The target is an acetylserotonin O-methyltransferase dimerisation domain-containing protein from Verrucomicrobiota.

Target sequence: MSSRDINLDGTEISVIKALGFGSSDVSGADLIAHCADLPIAELIDCLQGLMGIGYVVSDKSSFYKQEEVQQAHFRVNSGYMKDLREALDPRPEVKKSKRVRRE

Starting nanobody, numbered sequentially rather than by an antibody scheme: QVQLQESGGGLVQAGGSLRLSCAASGSTFSIAATGWYRQAPGKEREFVAAISRRGGTKYADSVKGRFTISRDNAKNTVYLQMNSLKPEDTAVYYCAVFMIGSPSLKYWGQGTQVTVSS

Computed backbone of the complex, before any changes:
């Protein structure tokens, strides 16, 4: 199921970057602040999707509004940290080659 | 390396207004977002409002419609305009900044006391 070809959209990248790869949970309040330019519905949808595929874990199994997210805690699943870190830190050759060919 | 200085706290009567300021210095061009939090005696620190680098804002439900967060990039200062203040808004208010490229790095101000008398 997990592969080296993790493909994250811009919202997923923003959320995973805001969580970081540390050992401590990130409070939902801090996550909301870090991602203040995302509509709360989009943040909620993204978190639920990332939890559903197992990249993110939380002490709350469900939440539907900002106040519920504020009281939850989140982190990147330790089982995916290496793969997600590599997906977020794209190799310069691959990224550069793609941009050059497309432009 | 960001230093934060809060100001604007004080004593105000219910229904009044205050404007808090969070002035940042140091590596300010690397700030991704700034938030305001508050902590009342005996309670946990809670989220109040935030503004992102791109200008997006969020507010806690308890302050929506009464508080406004804004930013002056020329002064590296984030403001919290607090109107229609209530005794339950009494707390120490803290600003925090979140850095680009270091998602675990967060810097806090020292806090400013807001006291709303009935």
């Amino acid at each position: 199921m997990s592969s080296r070809d993790i493909n994250l959209d811009g919202t997923e990248i923003s959320v995973i970057k805001a969580l970081g790869f540390g050992s401590s949970d990130v409070s939902g309040a801090d996550l909301i602040a870090h991602c203040a330019d995302l509509p709360i519905a989009e943040l909620i949808d993204c978190l639920q999707g990332l939890m559903g595929i197992g990249y993110v874990v939380s002490d709350k199994s469900s939440f539907y509004k900002q106040e519920e997210v504020q009281q939850a805690h989140f982190r990147v699943n330790s089982g995916y940290m290496k793969d997600l870190r590599e997906a977020l830190d794209p190799r310069p050759e691959v990224k550069k080659s793609k941009r050059v060919r497309r432009e | 390396q960001v230093q934060l200085q809060e100001s604007g706290g004080g004593l105000v009567q219910a229904g009044g207004s205050l404007r808090l300021s969070c002035a940042a210095s140091g590596s300010t061009f690397s700030i991704a977002a700034t938030g305001w939090y508050r902590q009342a005696p005996g309670k946990e620190r809670e989220f109040v409002a935030a503004i992102s680098r791109r200008g997006g804002t969020k507010y806690a439900d308890s302050v929506k419609g009464r508080f406004t967060i804004s930013r002056d990039n020329a002064k590296n200062t984030v403001y919290l305009q607090m109107n229609s203040l209530k005794p339950e808004d009494t707390a120490v208010y803290y600003c925090a900044v979140f850095m680009i490229g270091s998602p675990s790095l967060k810097y806090w101000g020292q806090g400013t006391q807001v006291t709303v008398s009935s």

All structures and binding outcomes described here are computational predictions, and none has been measured.

The first trial makes the substitution A33Y in the binder's CDR1, where alanine rests against target His34. Predicted binding is weaker than for the starting design, which remains the template. The variant has no reliable docked position, possibly because a tyrosine ring needs more room than this site offers.

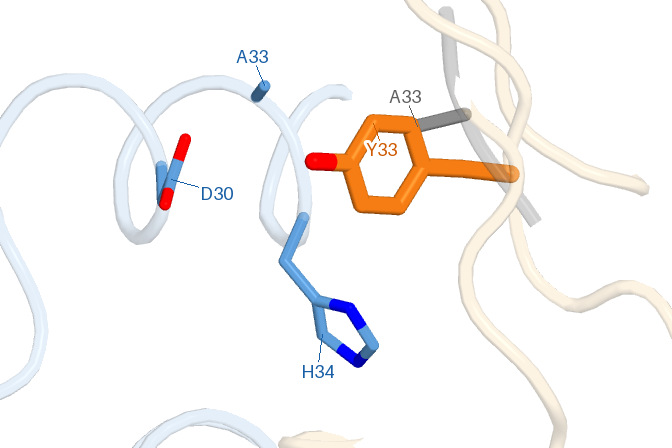
A33Y near target Asp30, Ala33 and His34, with the old side chain in gray, the new one in orange and target residues in blue. Dashes in these pictures mark polar contacts in a single prediction; some don't hold up in repeat predictions, and the text doesn't count them.

S52R replaces a CDR2 serine that lies against target Ala36 and Asp37. This also weakens predicted binding. Arginine could in principle pair with Asp37, but no dependable complex emerges, suggesting that its bulk outweighs any charge attraction.

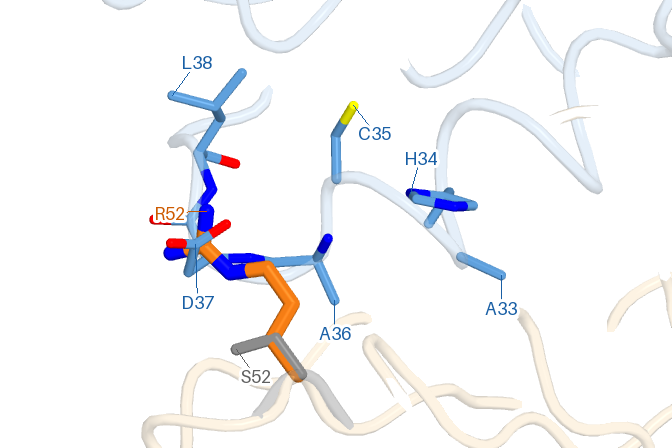
S52R laid onto the template's pose, beside target residues Ala33 to Leu38.

I51D changes the neighbouring CDR2 isoleucine, which only grazes target Ala36. Predicted binding is stronger, and the variant becomes the template. Asp51 makes equally little contact, while binder Lys106 now also nestles against its salt-bridge partner, target Asp30. The effect may be indirect, as the contacts at position 51 do not explain it.

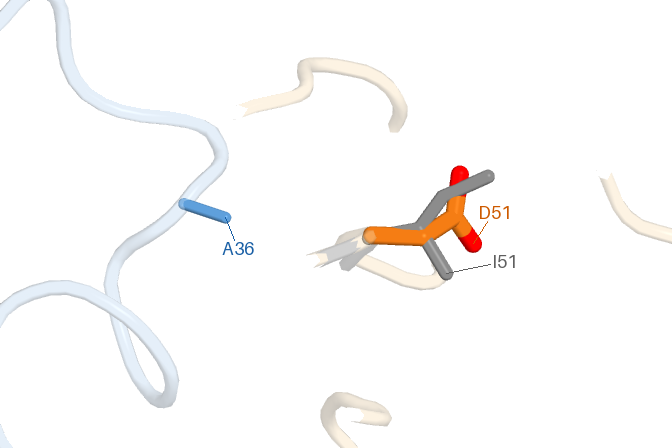
I51D beside target Ala36.

In CDR3, F98M removes an aromatic ring that lies across Asp30, Ala33 and His34 of a target helix. The result is much weaker predicted binding, with no well-defined pose. Methionine is hydrophobic but flexible, and probably cannot reproduce the ring's broad, flat contact.

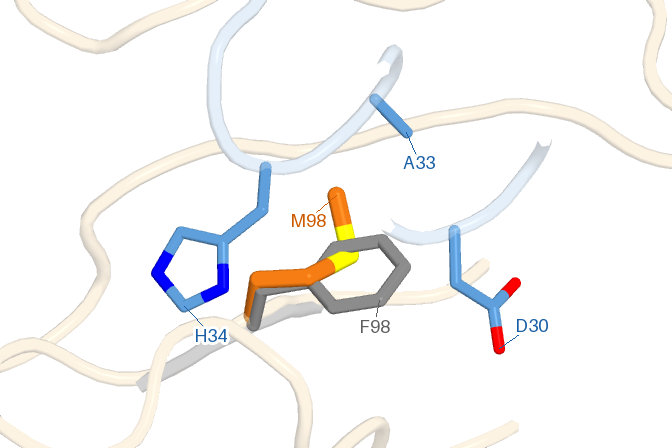
F98M laid onto the template's pose, with target Asp30, Ala33 and His34.

S52L returns to the serine next to target Ala36 and Asp37. Predicted binding falls far below that of the template, and the binder cannot be placed with confidence. Since both a charged and a hydrophobic replacement fare poorly, the likely constraint is size.

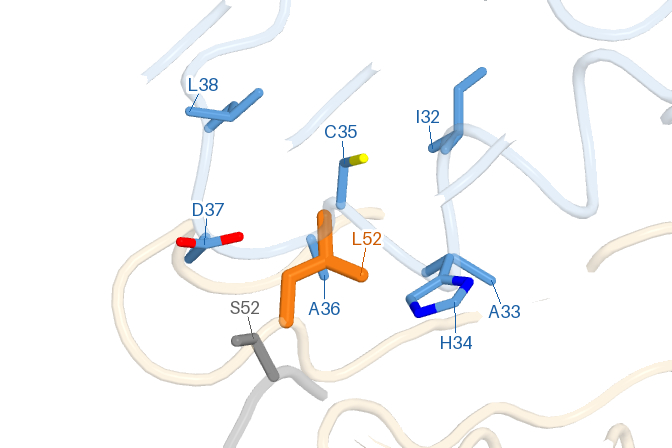
S52L laid onto the template's pose, beside target residues Ile32 to Leu38.

F98S puts a small polar residue in place of the ring covering target Asp30, Ala33 and His34. Predicted binding is again much weaker, and the docking is uncertain. Serine would leave much of this patch uncovered; together with the methionine result, this points to a need for the ring's shape.

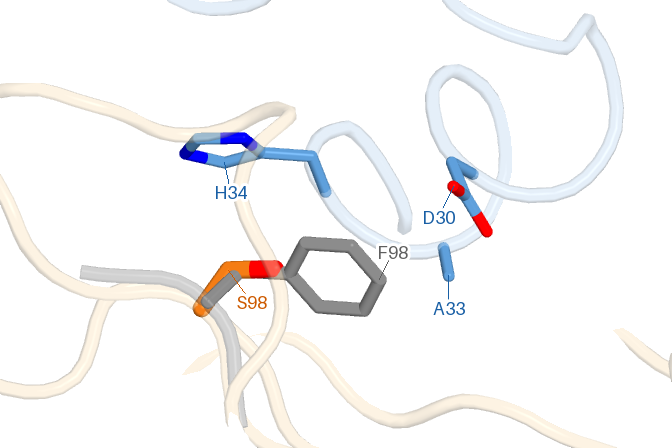
F98S laid onto the template's pose, with target Asp30, Ala33 and His34.

G56I adds a branched side chain to a CDR2 glycine that brushes target Ala36 and Asp37. The substitution greatly weakens predicted binding and leaves no trustworthy pose. Glycine permits backbone angles that isoleucine resists, so the loop may lose the shape it needs.

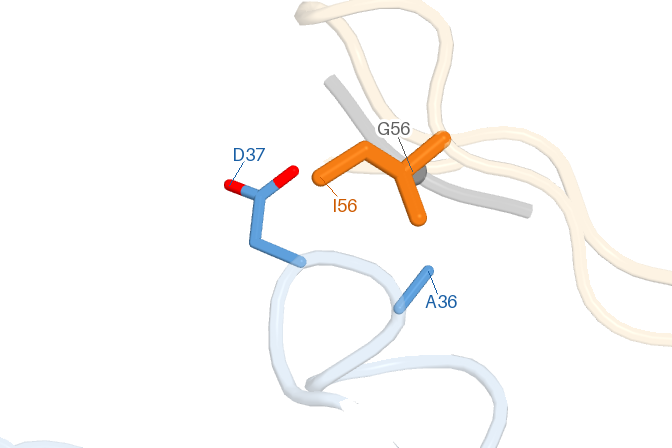
G56I beside target Ala36 and Asp37.

The adjacent binder glycine, in marginal contact with target Asp37, is changed by G55R. Much weaker binding is predicted. No settled complex supports a salt bridge to Asp37, and the arginine may instead crowd the target or distort the turn.

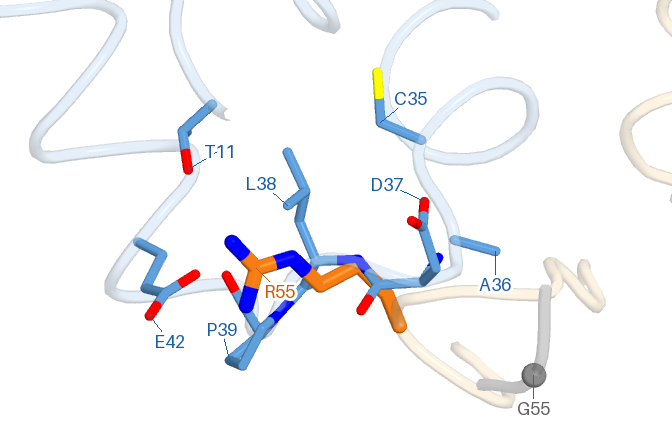
G55R laid onto the template's pose, near target residues including Ala36, Asp37, Pro39 and Glu42.

G55Y places an uncharged ring at the same glycine on the edge of target Asp37. Here too, predicted binding is far weaker and the pose unresolved. The shared outcome of two chemically different large residues suggests a need for glycine's small size or backbone freedom.

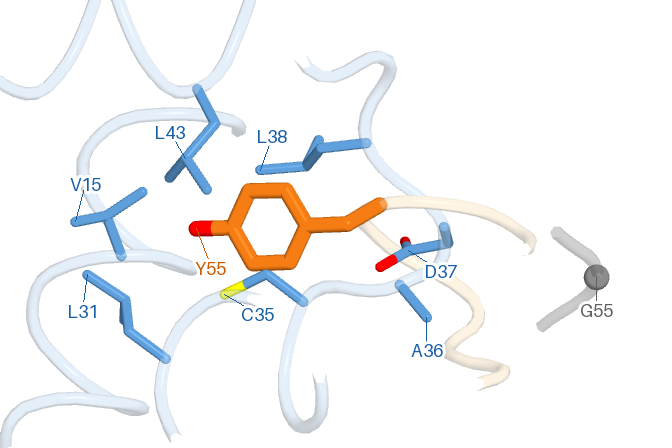
G55Y laid onto the template's pose, near target residues including Cys35, Ala36, Asp37 and Leu38.

A32K lengthens a CDR1 alanine that only just reaches target His34. Predicted binding becomes much stronger, and the substitution joins I51D in the template. Lys32 lies along His34, hydrogen-bonds to its backbone and forms a salt bridge with target Asp37. Lysine likely suits this spot because its flexible chain carries a positive charge to the end of the helix, where backbone carbonyls and an acidic side chain can receive it. The gain comes despite binder Pro103 losing touch with target Leu19 and Gly20, and binder Lys106 fitting less closely against Asp30.

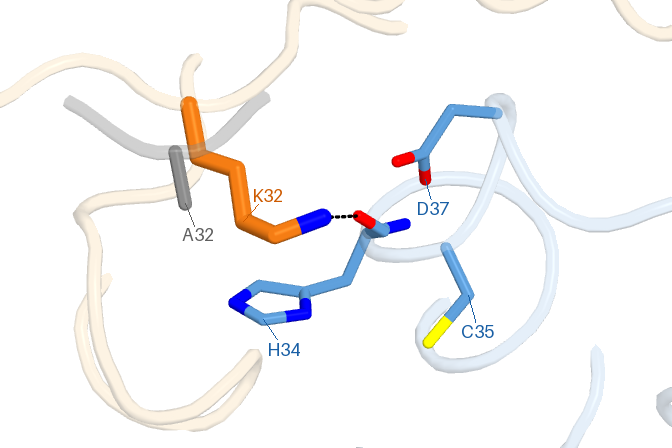
A32K with target His34, Cys35 and Asp37.

K32F exchanges that lysine, bonded to target His34 and Asp37, for an aromatic residue. Relative to the new template, predicted binding is much weaker. Phe32 still touches His34 but forms neither the hydrogen bond nor the salt bridge, implying that these polar interactions, more than added surface, account for the lysine's advantage.

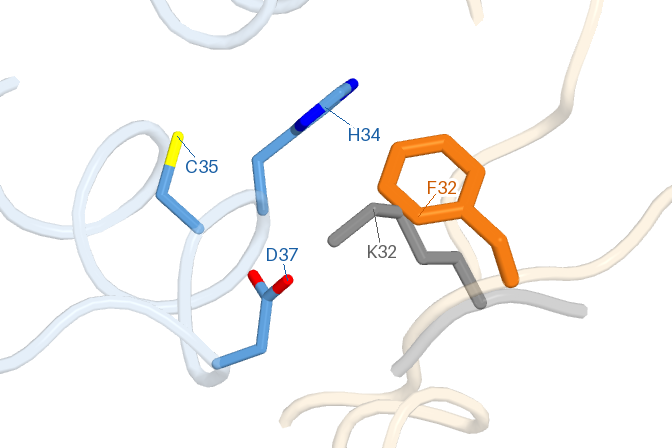
K32F with target His34, Cys35 and Asp37.

D51F replaces the binder aspartate that skims target Ala36. Weaker predicted binding follows. Phe51 has no consistent target contact, and the salt bridge from binder Lys32 to target Asp37 disappears. With aspartate preferred over both isoleucine and phenylalanine, a large hydrophobic residue here may alter how the binder's loops sit.

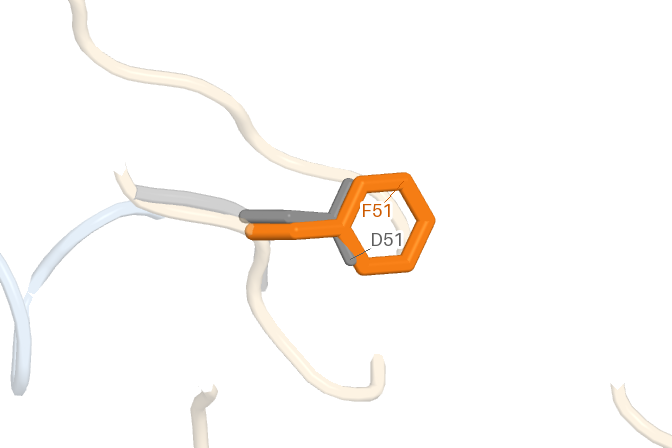
D51F, with no target residue close enough to be drawn.

S102D introduces a negative charge at a CDR3 serine that has no lasting contact with the target. Predicted binding drops sharply. Asp102 does not engage the target either, yet binder Lys32 loses its bonds to both the His34 backbone and Asp37. The new charge may divert the lysine or shift the loop, though the contacts do not establish how.

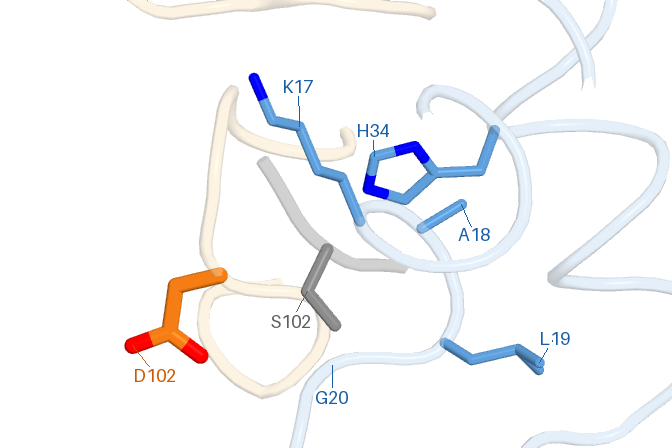
S102D near target Lys17, Ala18, Leu19, Gly20 and His34.

G101Q alters the preceding CDR3 glycine, which likewise makes no regular target contact. Predicted binding is essentially unchanged, and the template keeps its glycine. Gln101 finds no steady partner, consistent with a side chain that stays clear of the interface.

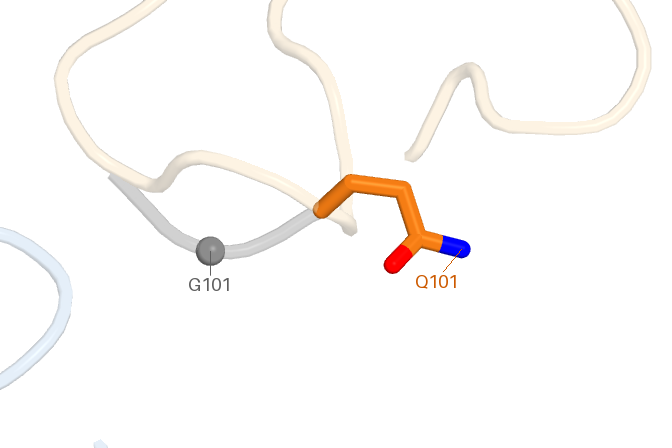
G101Q with the template laid onto the variant's pose and no target residue close enough to be drawn.

P103V replaces the CDR3 proline that contacts target Ala18 and His34. This strengthens predicted binding and is carried forward. Val103 keeps those neighbours, extends to target Val26, Asp30 and Leu31, and forms a backbone-to-backbone hydrogen bond with Ala18. Binder Gly101 also gains a hydrogen bond from its backbone to His34. Valine probably helps in two ways: it has the backbone NH that proline lacks, and its compact branched side chain fits a largely hydrophobic recess.

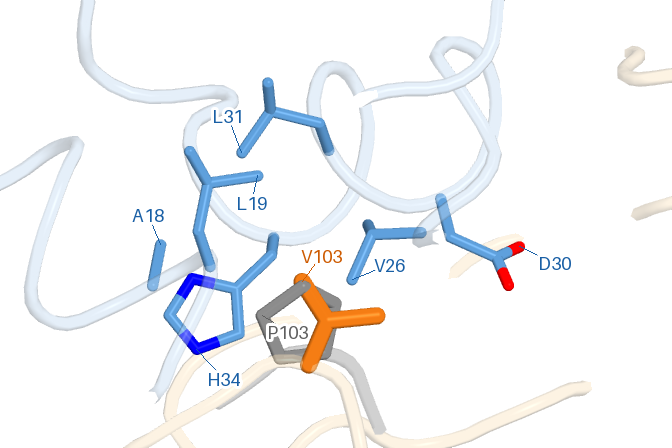
P103V with target Ala18, Leu19, Val26, Asp30, Leu31 and His34.

V103F enlarges the valine seated among target Ala18, Val26, Asp30, Leu31 and His34. Predicted binding is far weaker. Phe103 lies instead against target Lys17, Gly20 and Phe21, without the hydrogen bond to Ala18, and the binder's Lys32 salt bridge and Gly101 hydrogen bond are lost. New contacts, including a salt bridge from binder Arg54 to target Asp37, do not compensate. The ring appears too large for the recess.

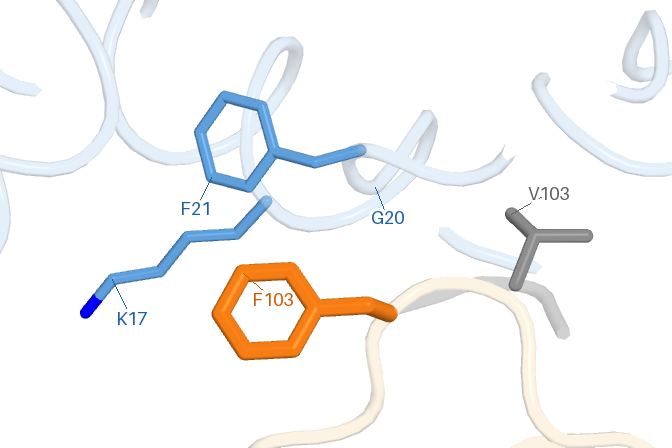
V103F near target Lys17, Gly20 and Phe21, with the template laid onto the variant's pose.

The best design carries A32K+I51D+P103V. Its interface is modelled with confidence, and its predicted binding is much stronger than that of the starting nanobody.

Final sequence: QVQLQESGGGLVQAGGSLRLSCAASGSTFSIKATGWYRQAPGKEREFVAADSRRGGTKYADSVKGRFTISRDNAKNTVYLQMNSLKPEDTAVYYCAVFMIGSVSLKYWGQGTQVTVSS

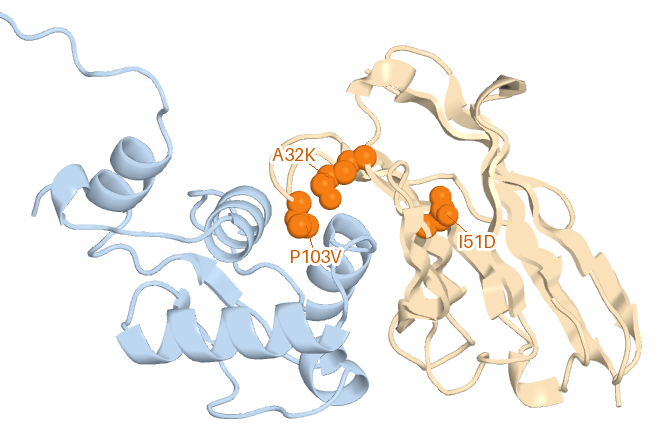
The final complex, with the target in pale blue, the binder in pale orange and the side chains changed by A32K+I51D+P103V as orange spheres.

The predictions favor a binder that closely covers the target helix bearing Asp30, Ala33 and His34 and the following loop through Leu38. On the binder, this calls for an aromatic ring at position 98, a lysine at 32 that reaches the His34 backbone and Asp37, and a compact hydrophobic residue with a free backbone NH at 103. Several unvaried binder residues complete the modelled interface: Tyr37 and Lys106 bond to target Asp30, Lys58 to the backbone of target Ala36 and Leu38, and the Tyr59 backbone to target Gln66, while Phe47 and Ala50 rest on target Ala33.

The predictions also favor keeping binder Ala33, Ser52, Gly55 and Gly56 small and placing aspartate at 51, while position 101 tolerates glutamine. They argue against an aromatic ring at binder positions 32, 51 or 103 and against aspartate at 102. Positive charge near target Asp37 appears useful only where there is room to deliver it, as from position 32 but not from 52 or 55.